Q: What are the two sequences?

A: The target, a bacterial peptidase A2 domain-containing protein: MEIEFDFRAEGSGLFGAIRRPVARVVLERGQVKLPEIFYVDSGADVTLIPLSVGELLGFTILRTHEITEIKGIGEKGVPILIRRLKMWLGDYGFTARVAWCLTEGVPPLLGREDVFKLFSITFERNRATVIRTA

The starting 85-residue minibinder: MERTAAEERIIRAAERRFAGTGASFLVGKDADGTRPTLWVSVAPTDLDARVRREVEVTRALARELGAPRLRVVLHADERFPPLSN

Structure prediction before any mutation:
């Protein structure tokens, strides 16, 4: 598999406009198939999804669930639950452990654990992310 | 003491302290898995005021509950989901 995603242009107070590496990922749980745009982030240990994305996938919190914390996303550590989630890059399906962030203030981030071992990821000339099976 | 019973005591104390504010709560462990942690969503305020409030609430709740290791974290304008069952 080889798939390419153009960097996403975004506004910046400092630079006017910047370009950021993204990947389009389809998230799947049960009958739900949810396309999301993830920042590709080699600095992130674990893939993150925001609260509303997990809710759309049907995730809930039970009293037996052990809420923990992840730091380094923003000013404060955020509460999370770890979940296993089916993900698709084009036609290539894989399962990864994700941090379902119990806040909305985090963007979807595609991190290293369960993911980077499957792919060769190239950032080409600040223009495109190229993802191919390793 | 069961983790759920201890968490219930923490949430009830937080509900009393934040009564009428519309605050929401989650209880769990910190990043290292060692300290009981209460996350509280409050109305937006400046960062310095939120940090001062965080210290004050942490001290007050830890004393009230006899829980010196309790950690309290204030977030602004978050919607924490309720526990099911």
């Amino acid at each position: 598999m080889e798939i390419e995603f153009d960097f996403r242009a975004e506004g910046s107070g400092l630079f006017g406009a910047i370009r950021r590496p993204v990947a389009r990922v389809v998230l799947e749980r049960g009958q739900v198939k949810l396309p999301e745009i993830f920042y590709v982030d080699s600095g992130a240990d674990v893939t993150l999804i925001p609260l509303s994305v997990g809710e759309l996938l049907g995730f809930t919190i039970l009293r037996t669930h052990e809420i923990t914390e992840i730091k380094g996303i923003g000013e404060k550590g955020v509460p999370i639950l770890i979940r296993r989630l089916k993900m698709w890059l084009g036609d290539y399906g894989f399962t990864a452990r994700v941090a379902w962030c119990l806040t909305e203030g985090v963007p979807p981030l595609l991190g290293r654990e369960d993911v980077f071992k499957l792919f060769s990821i190239t950032f080409e000339r600040n223009r495109a992310t190229v993802i191919r099976t390793a | 003491m069961e983790r759920t019973a201890a968490e219930e005591r923490i949430i009830r104390a937080a509900e009393r302290r934040f009564a009428g504010t519309g605050a929401s709560f989650l209880v769990g462990k910190d990043a290292d898995g060692t300290r009981p942690t209460l996350w509280v969503s409050v109305a937006p305020t400046d960062l310095d005021a939120r940090v001062r409030r965080e210290v004050e609430v942490t001290r007050a709740l830890a004393r009230e509950l006899g829980a010196p290791r309790l950690r309290v974290v204030l977030h602004a304008d978050e919607r924490f989901p309720p526990l099911s069952n």

Q: What is the site like?

A: It spans the target's loop and strand residues from T60 to P79, with L51, E55, L102 and T103 alongside, mixing hydrophobic side chains, charges and accessible backbone. All structures and binding effects here are computed, not measured.

Q: Taking the starting binder as the current lead, how does V27W+P81I change binding?

A: It erodes predicted binding severely. Binder V27, on a strand, only grazes target I67, while loop residue P81 rests against target L51 and I61. The variant has no reliable pose, so neither swap can be singled out.

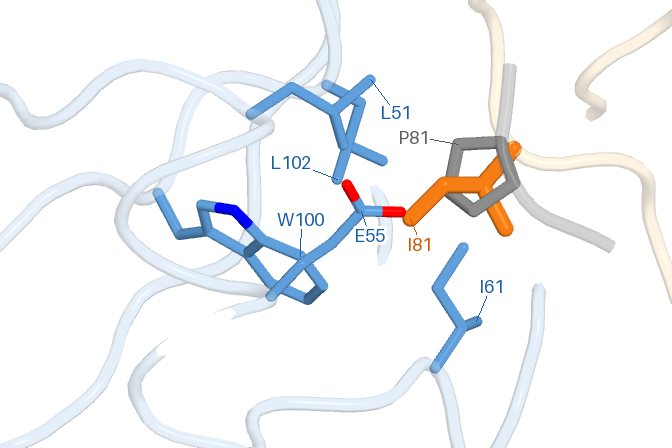
P81I near target L51, E55 and I61, with the old side chain gray, the new one orange and target residues blue. These views use one predicted model apiece and draw its polar contacts as dashes; the text follows the consensus of the predictions, so the two can differ.

Q: Tell me if V51K+F80N compromises binding.

A: Yes, heavily, in the prediction, and no clear placement emerges. Binder V51, in the second helix, brushes target K76, and loop residue F80 brushes target P79, L102 and T103. Charge repulsion or lost hydrophobic cover could be responsible.

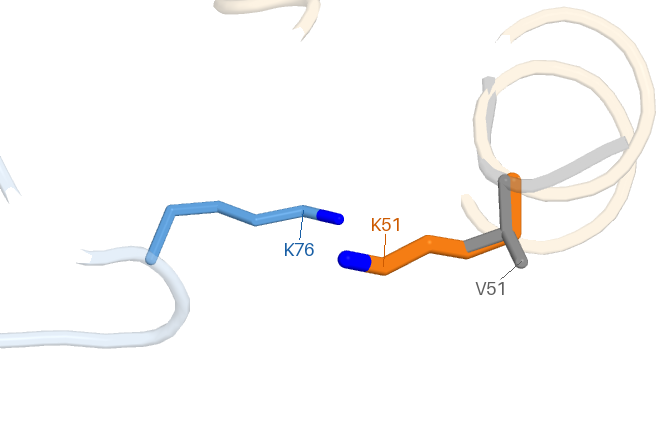
V51K beside target K76, overlaid on the earlier pose.

Q: Might L26Y+E54K be expected to bind more poorly?

A: Yes, far poorer binding is expected, with the docking left uncertain. Binder strand residue L26 nestles against target I67, P79 and L102, where tyrosine may not fit. In the second helix, E54K turns a salt bridge with target K76 into potential repulsion.

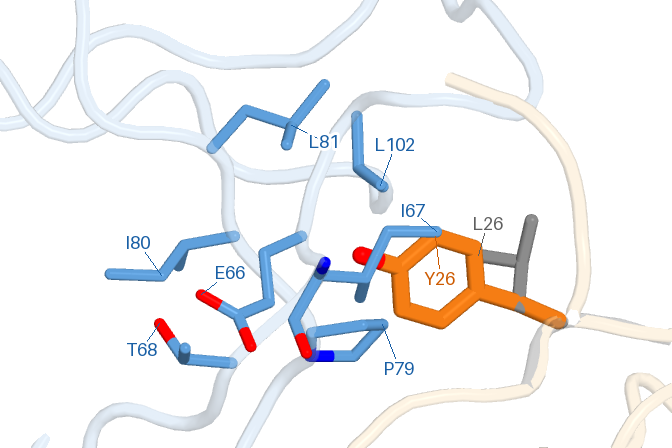
L26Y near target I67, P79 and L102, overlaid on the earlier pose.

Q: What does A31K+E78D do to affinity?

A: It lowers predicted affinity. Binder loop position 31 keeps its backbone hydrogen bond to target E69 and its packing on E69 and K71. The shorter D78 gives up packing on target T103 and a hydrogen bond to target E104's backbone. Binder E8 also loses its salt bridge to target R63, and new contacts elsewhere apparently don't compensate.

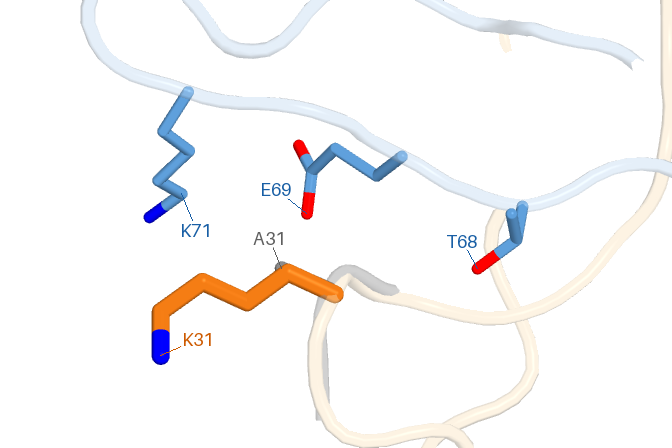
A31K beside target T68, E69 and K71.

Q: In the model, does L26F+P81I tighten or loosen the complex?

A: It loosens the modelled complex greatly, leaving no dependable pose. Both binder positions already sit on hydrophobic target residues, so shape may matter more than hydrophobicity alone.

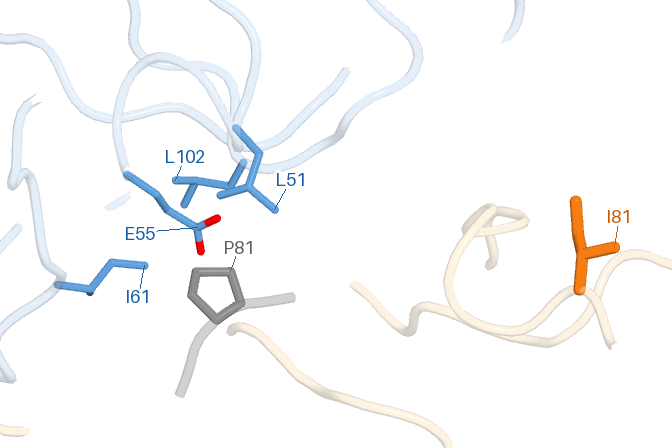
P81I near target L51, I61 and L102, overlaid on the earlier pose.

Q: With K29T+P81I, would the complex be more or less stable?

A: Less stable, by prediction. Binder loop position 29 keeps its backbone pairing with target I67. Binder I81 retains target L51 and I61 and adds E55 and W100, so isoleucine can fit here. However, binder E8 and R79 lose their salt bridges to target R63 and E55.

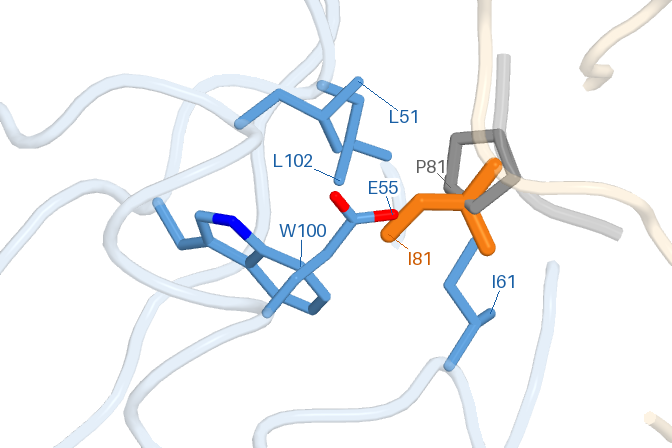
P81I among target L51, E55, I61 and W100.

Q: How does L26K+F80I change binding?

A: It sharply erodes predicted binding, and the binder finds no convincing position. Lysine brings a charge to the hydrophobic patch around target I67, P79 and L102, which is probably costly, though removing the binder's F80 ring may contribute.

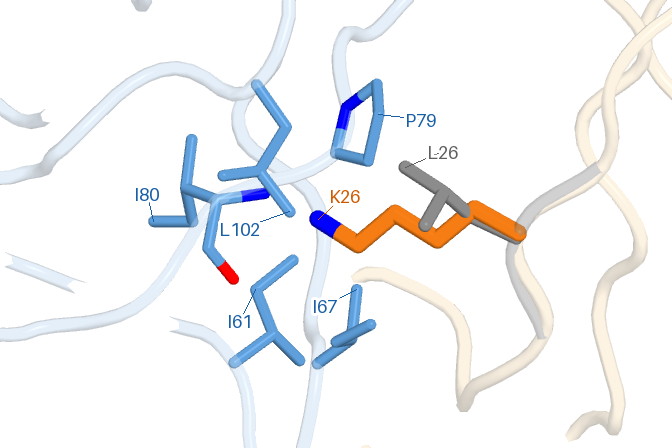
L26K near target I67, P79 and L102, overlaid on the earlier pose.

Q: Does E8P+E78K compromise binding?

A: No, predicted binding is about the same, and the current lead stays. The binder's first helix loses the E8 salt bridge to target R63, K78 trades target T103 and E104 for L51, and binder R79 releases target E55. These polar contacts therefore look dispensable.

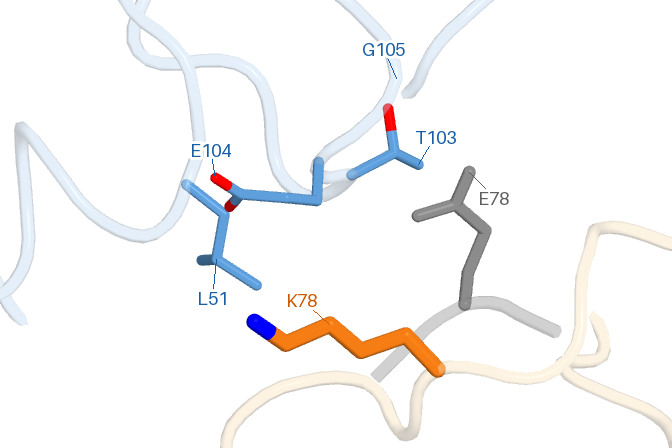
E78K with target L51, T103 and E104.

Q: Might F80I+N85Q be expected to bind more poorly?

A: Yes, poorer binding is expected. Binder F80's light contacts vanish, as do those of the terminal N85 with target L62 and R63. The binder shifts, and its E78 leaves target T103 and E104. Perhaps F80 helps position this loop.

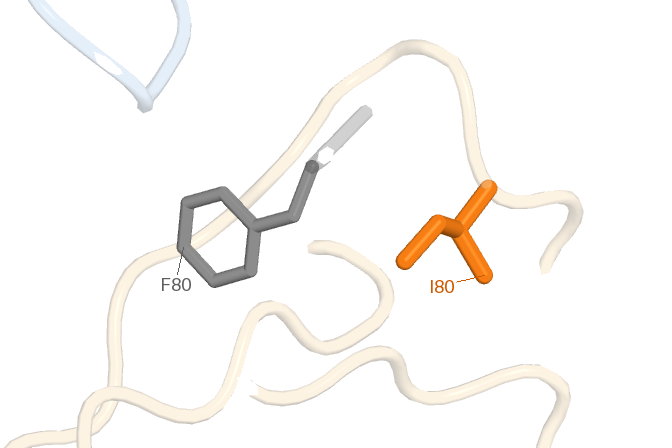
F80I, with the old binder overlaid on the new pose.

Q: What does H75F+F80L do to affinity?

A: It lowers predicted affinity steeply, with no trustworthy pose. Binder H75, on the third strand, hydrogen-bonds to the backbone of target G77, which phenylalanine's side chain cannot do. F80 also loses its ring, so the cause is unresolved.

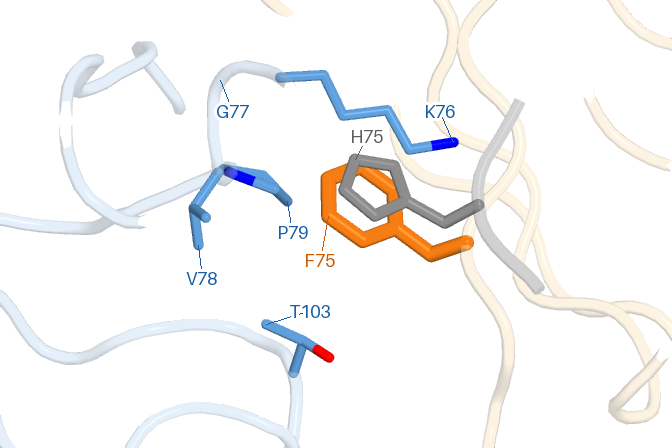
H75F near target K76, G77, P79 and T103.

Q: Does H75F+L83Y tighten or loosen the complex?

A: It tightens the modelled complex and becomes the current lead. Binder F75 exchanges the hydrogen bond for packing on target K76 and T103. In the binder's final loop, Y83 keeps leucine's contacts with target I61 and R63 and extends to L62 and I67. Broader packing plausibly explains the gain, and F80L now looks the likelier problem in the previous round.

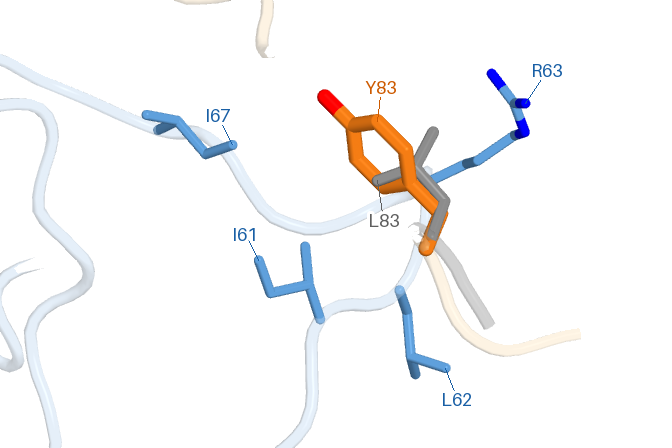
L83Y against target I61, L62, R63 and I67.

Q: With P81V+Y83W, would the complex be more or less stable?

A: Far less stable, the model says. Binder V81 still meets target L51 and I61, but W83 only skims target I61 and I67, and binder S84 loses its backbone pairing with target I61. The larger ring may unseat the loop.

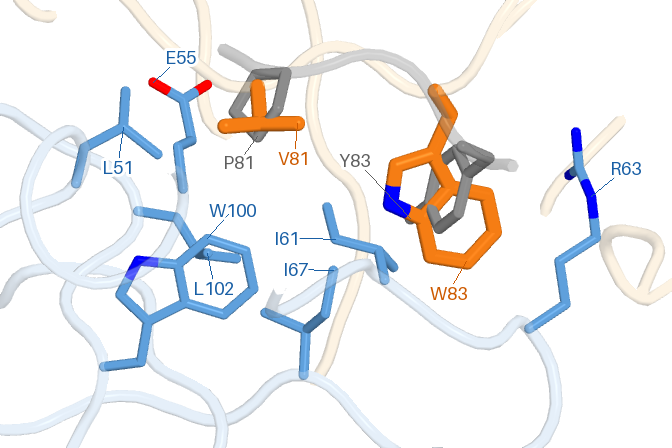
P81V+Y83W near target L51, I61, R63 and I67.

Q: How does A31L+L74Y change binding?

A: It greatly erodes predicted binding, and the pose becomes uncertain. Binder A31 and third-strand L74 make backbone hydrogen bonds to target E69 and K76, respectively. Those bonds don't require a particular side chain, so the contacts leave the loss unexplained.

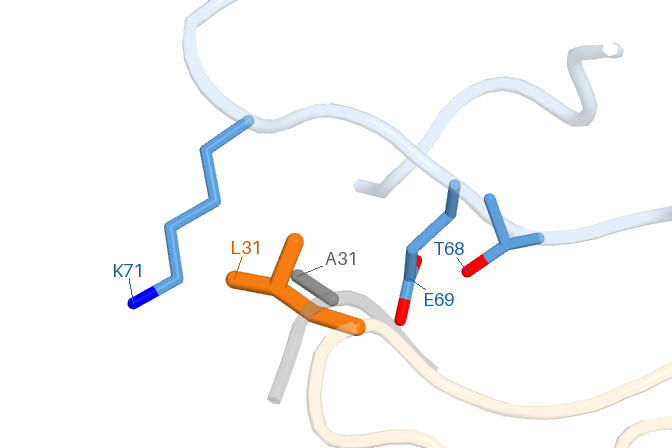
A31L beside target T68, E69 and K71.

Q: Tell me if D77T+S84E compromises binding.

A: It doesn't; predicted binding strengthens, and this becomes the current lead. Binder loop position 77 goes from no lasting contact to grazing target T103. Binder E84 keeps serine's backbone pairing with target I61, adding a hydrogen bond to target T60 and packing on T60 and L62, presumably through its longer reach. Binder F75 and F80 also settle onto target V78 and P79, respectively.

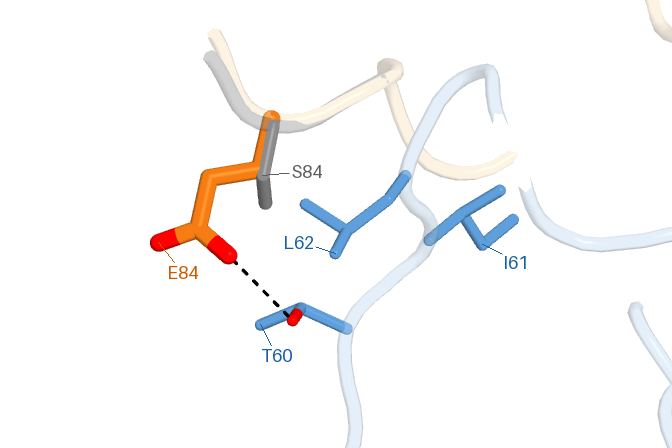
S84E beside target T60, I61 and L62.

Q: Might W39Y+E84L be expected to bind more poorly?

A: Yes, much poorer binding is expected. Binder W39, on the second strand, covers target I67, E69 and P79 and hydrogen-bonds to the G77 backbone. The smaller tyrosine manages only P79 and a hydrogen bond to E69. Binder L84 keeps the backbone pairing but cannot hydrogen-bond to target T60. Both losses may count.

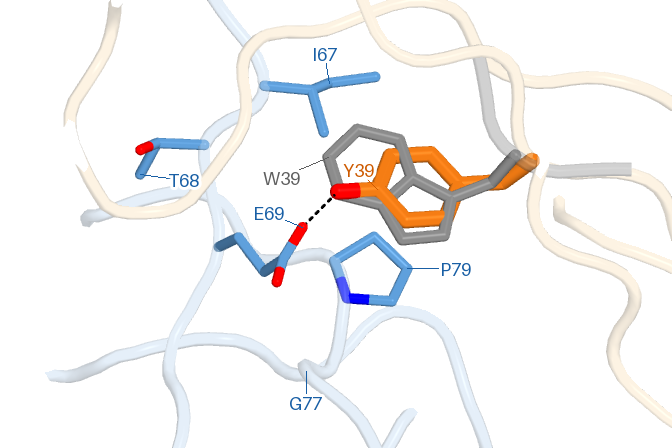
W39Y near target I67, E69, G77 and P79.

Q: What does F80G+Y83S do to affinity?

A: It lowers predicted affinity drastically, with no settled pose. The binder loses the rings covering target P79 and the I61, L62, R63 and I67 patch. Glycine may also make the loop too flexible.

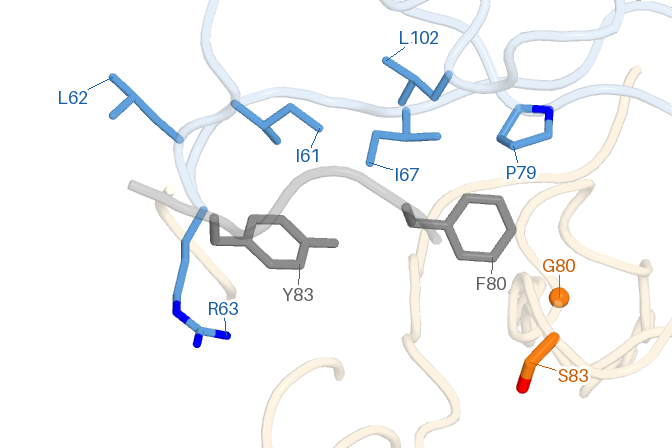
F80G+Y83S near target I61, R63, I67 and P79, overlaid on the earlier pose.

Q: Does K29R+E54W tighten or loosen the complex?

A: It loosens the modelled complex greatly, and no credible arrangement appears. Binder R29 keeps the charge and could in principle still pair with target I67's backbone. W54 cannot form the salt bridge to target K76, making it the likelier, though unproven, cause.

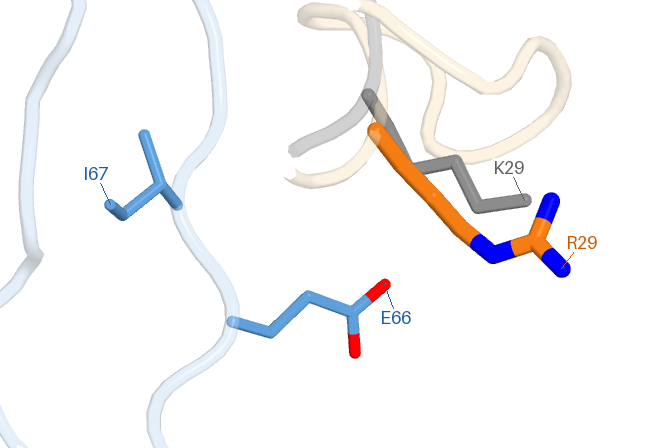
K29R beside target E66 and I67, overlaid on the earlier pose.

Q: With K29T+A76E, would the complex be more or less stable?

A: More stable in the prediction, so it becomes the current lead. Binder T29 keeps the backbone pairing with target I67, and third-strand position 76 has no persistent target contact before or after. Any benefit seems indirect: binder R3 gains a hydrogen bond to target T64's backbone and binder T77 one to target T103, although binder W39 loses its bond to target G77.

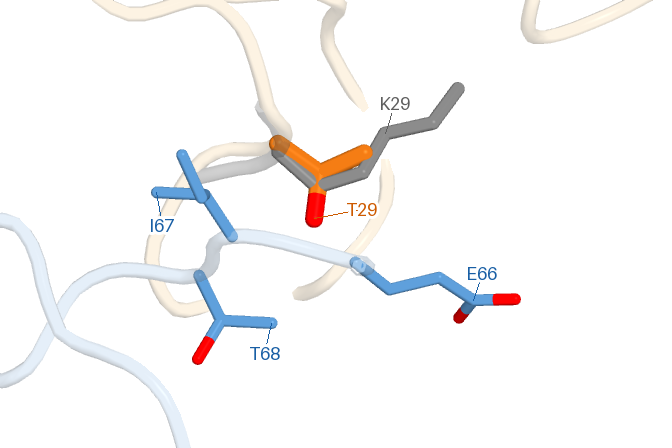
K29T beside target E66, I67 and T68.

Q: Which design is best overall?

A: The one carrying K29T+H75F+A76E+D77T+L83Y+S84E. It is predicted to bind far better than the start, with a confidently modelled interface.

Its sequence: MERTAAEERIIRAAERRFAGTGASFLVGTDADGTRPTLWVSVAPTDLDARVRREVEVTRALARELGAPRLRVVLFETERFPPYEN

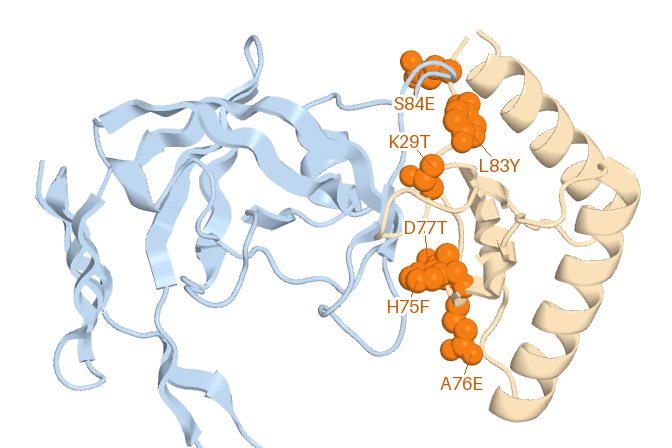
The final complex, with the target pale blue, the binder pale orange and changed side chains as orange spheres.

Q: What does this target want from a binder?

A: The predictions favor hydrophobic cover of target I61, I67, P79 and L102. On the binder, that means leucine at 26, tryptophan at 39, phenylalanine at 80, proline at 81 and tyrosine at 83, with another phenylalanine at 75 against target K76, V78, P79 and T103.

Around that core, they favor backbone hydrogen bonds from binder positions 29, 31 and 84 to target I67, E69 and I61. Binder E54 and R71 supply opposite charges to target K76 and E69, while binder T77 and E84 hydrogen-bond to target T103 and T60.

They disfavor rings or a charge at binder 26, removing the acid at 54, replacing F80, and tryptophan or serine at 83. Since every swap came in a pair, these preferences for individual positions remain inferences.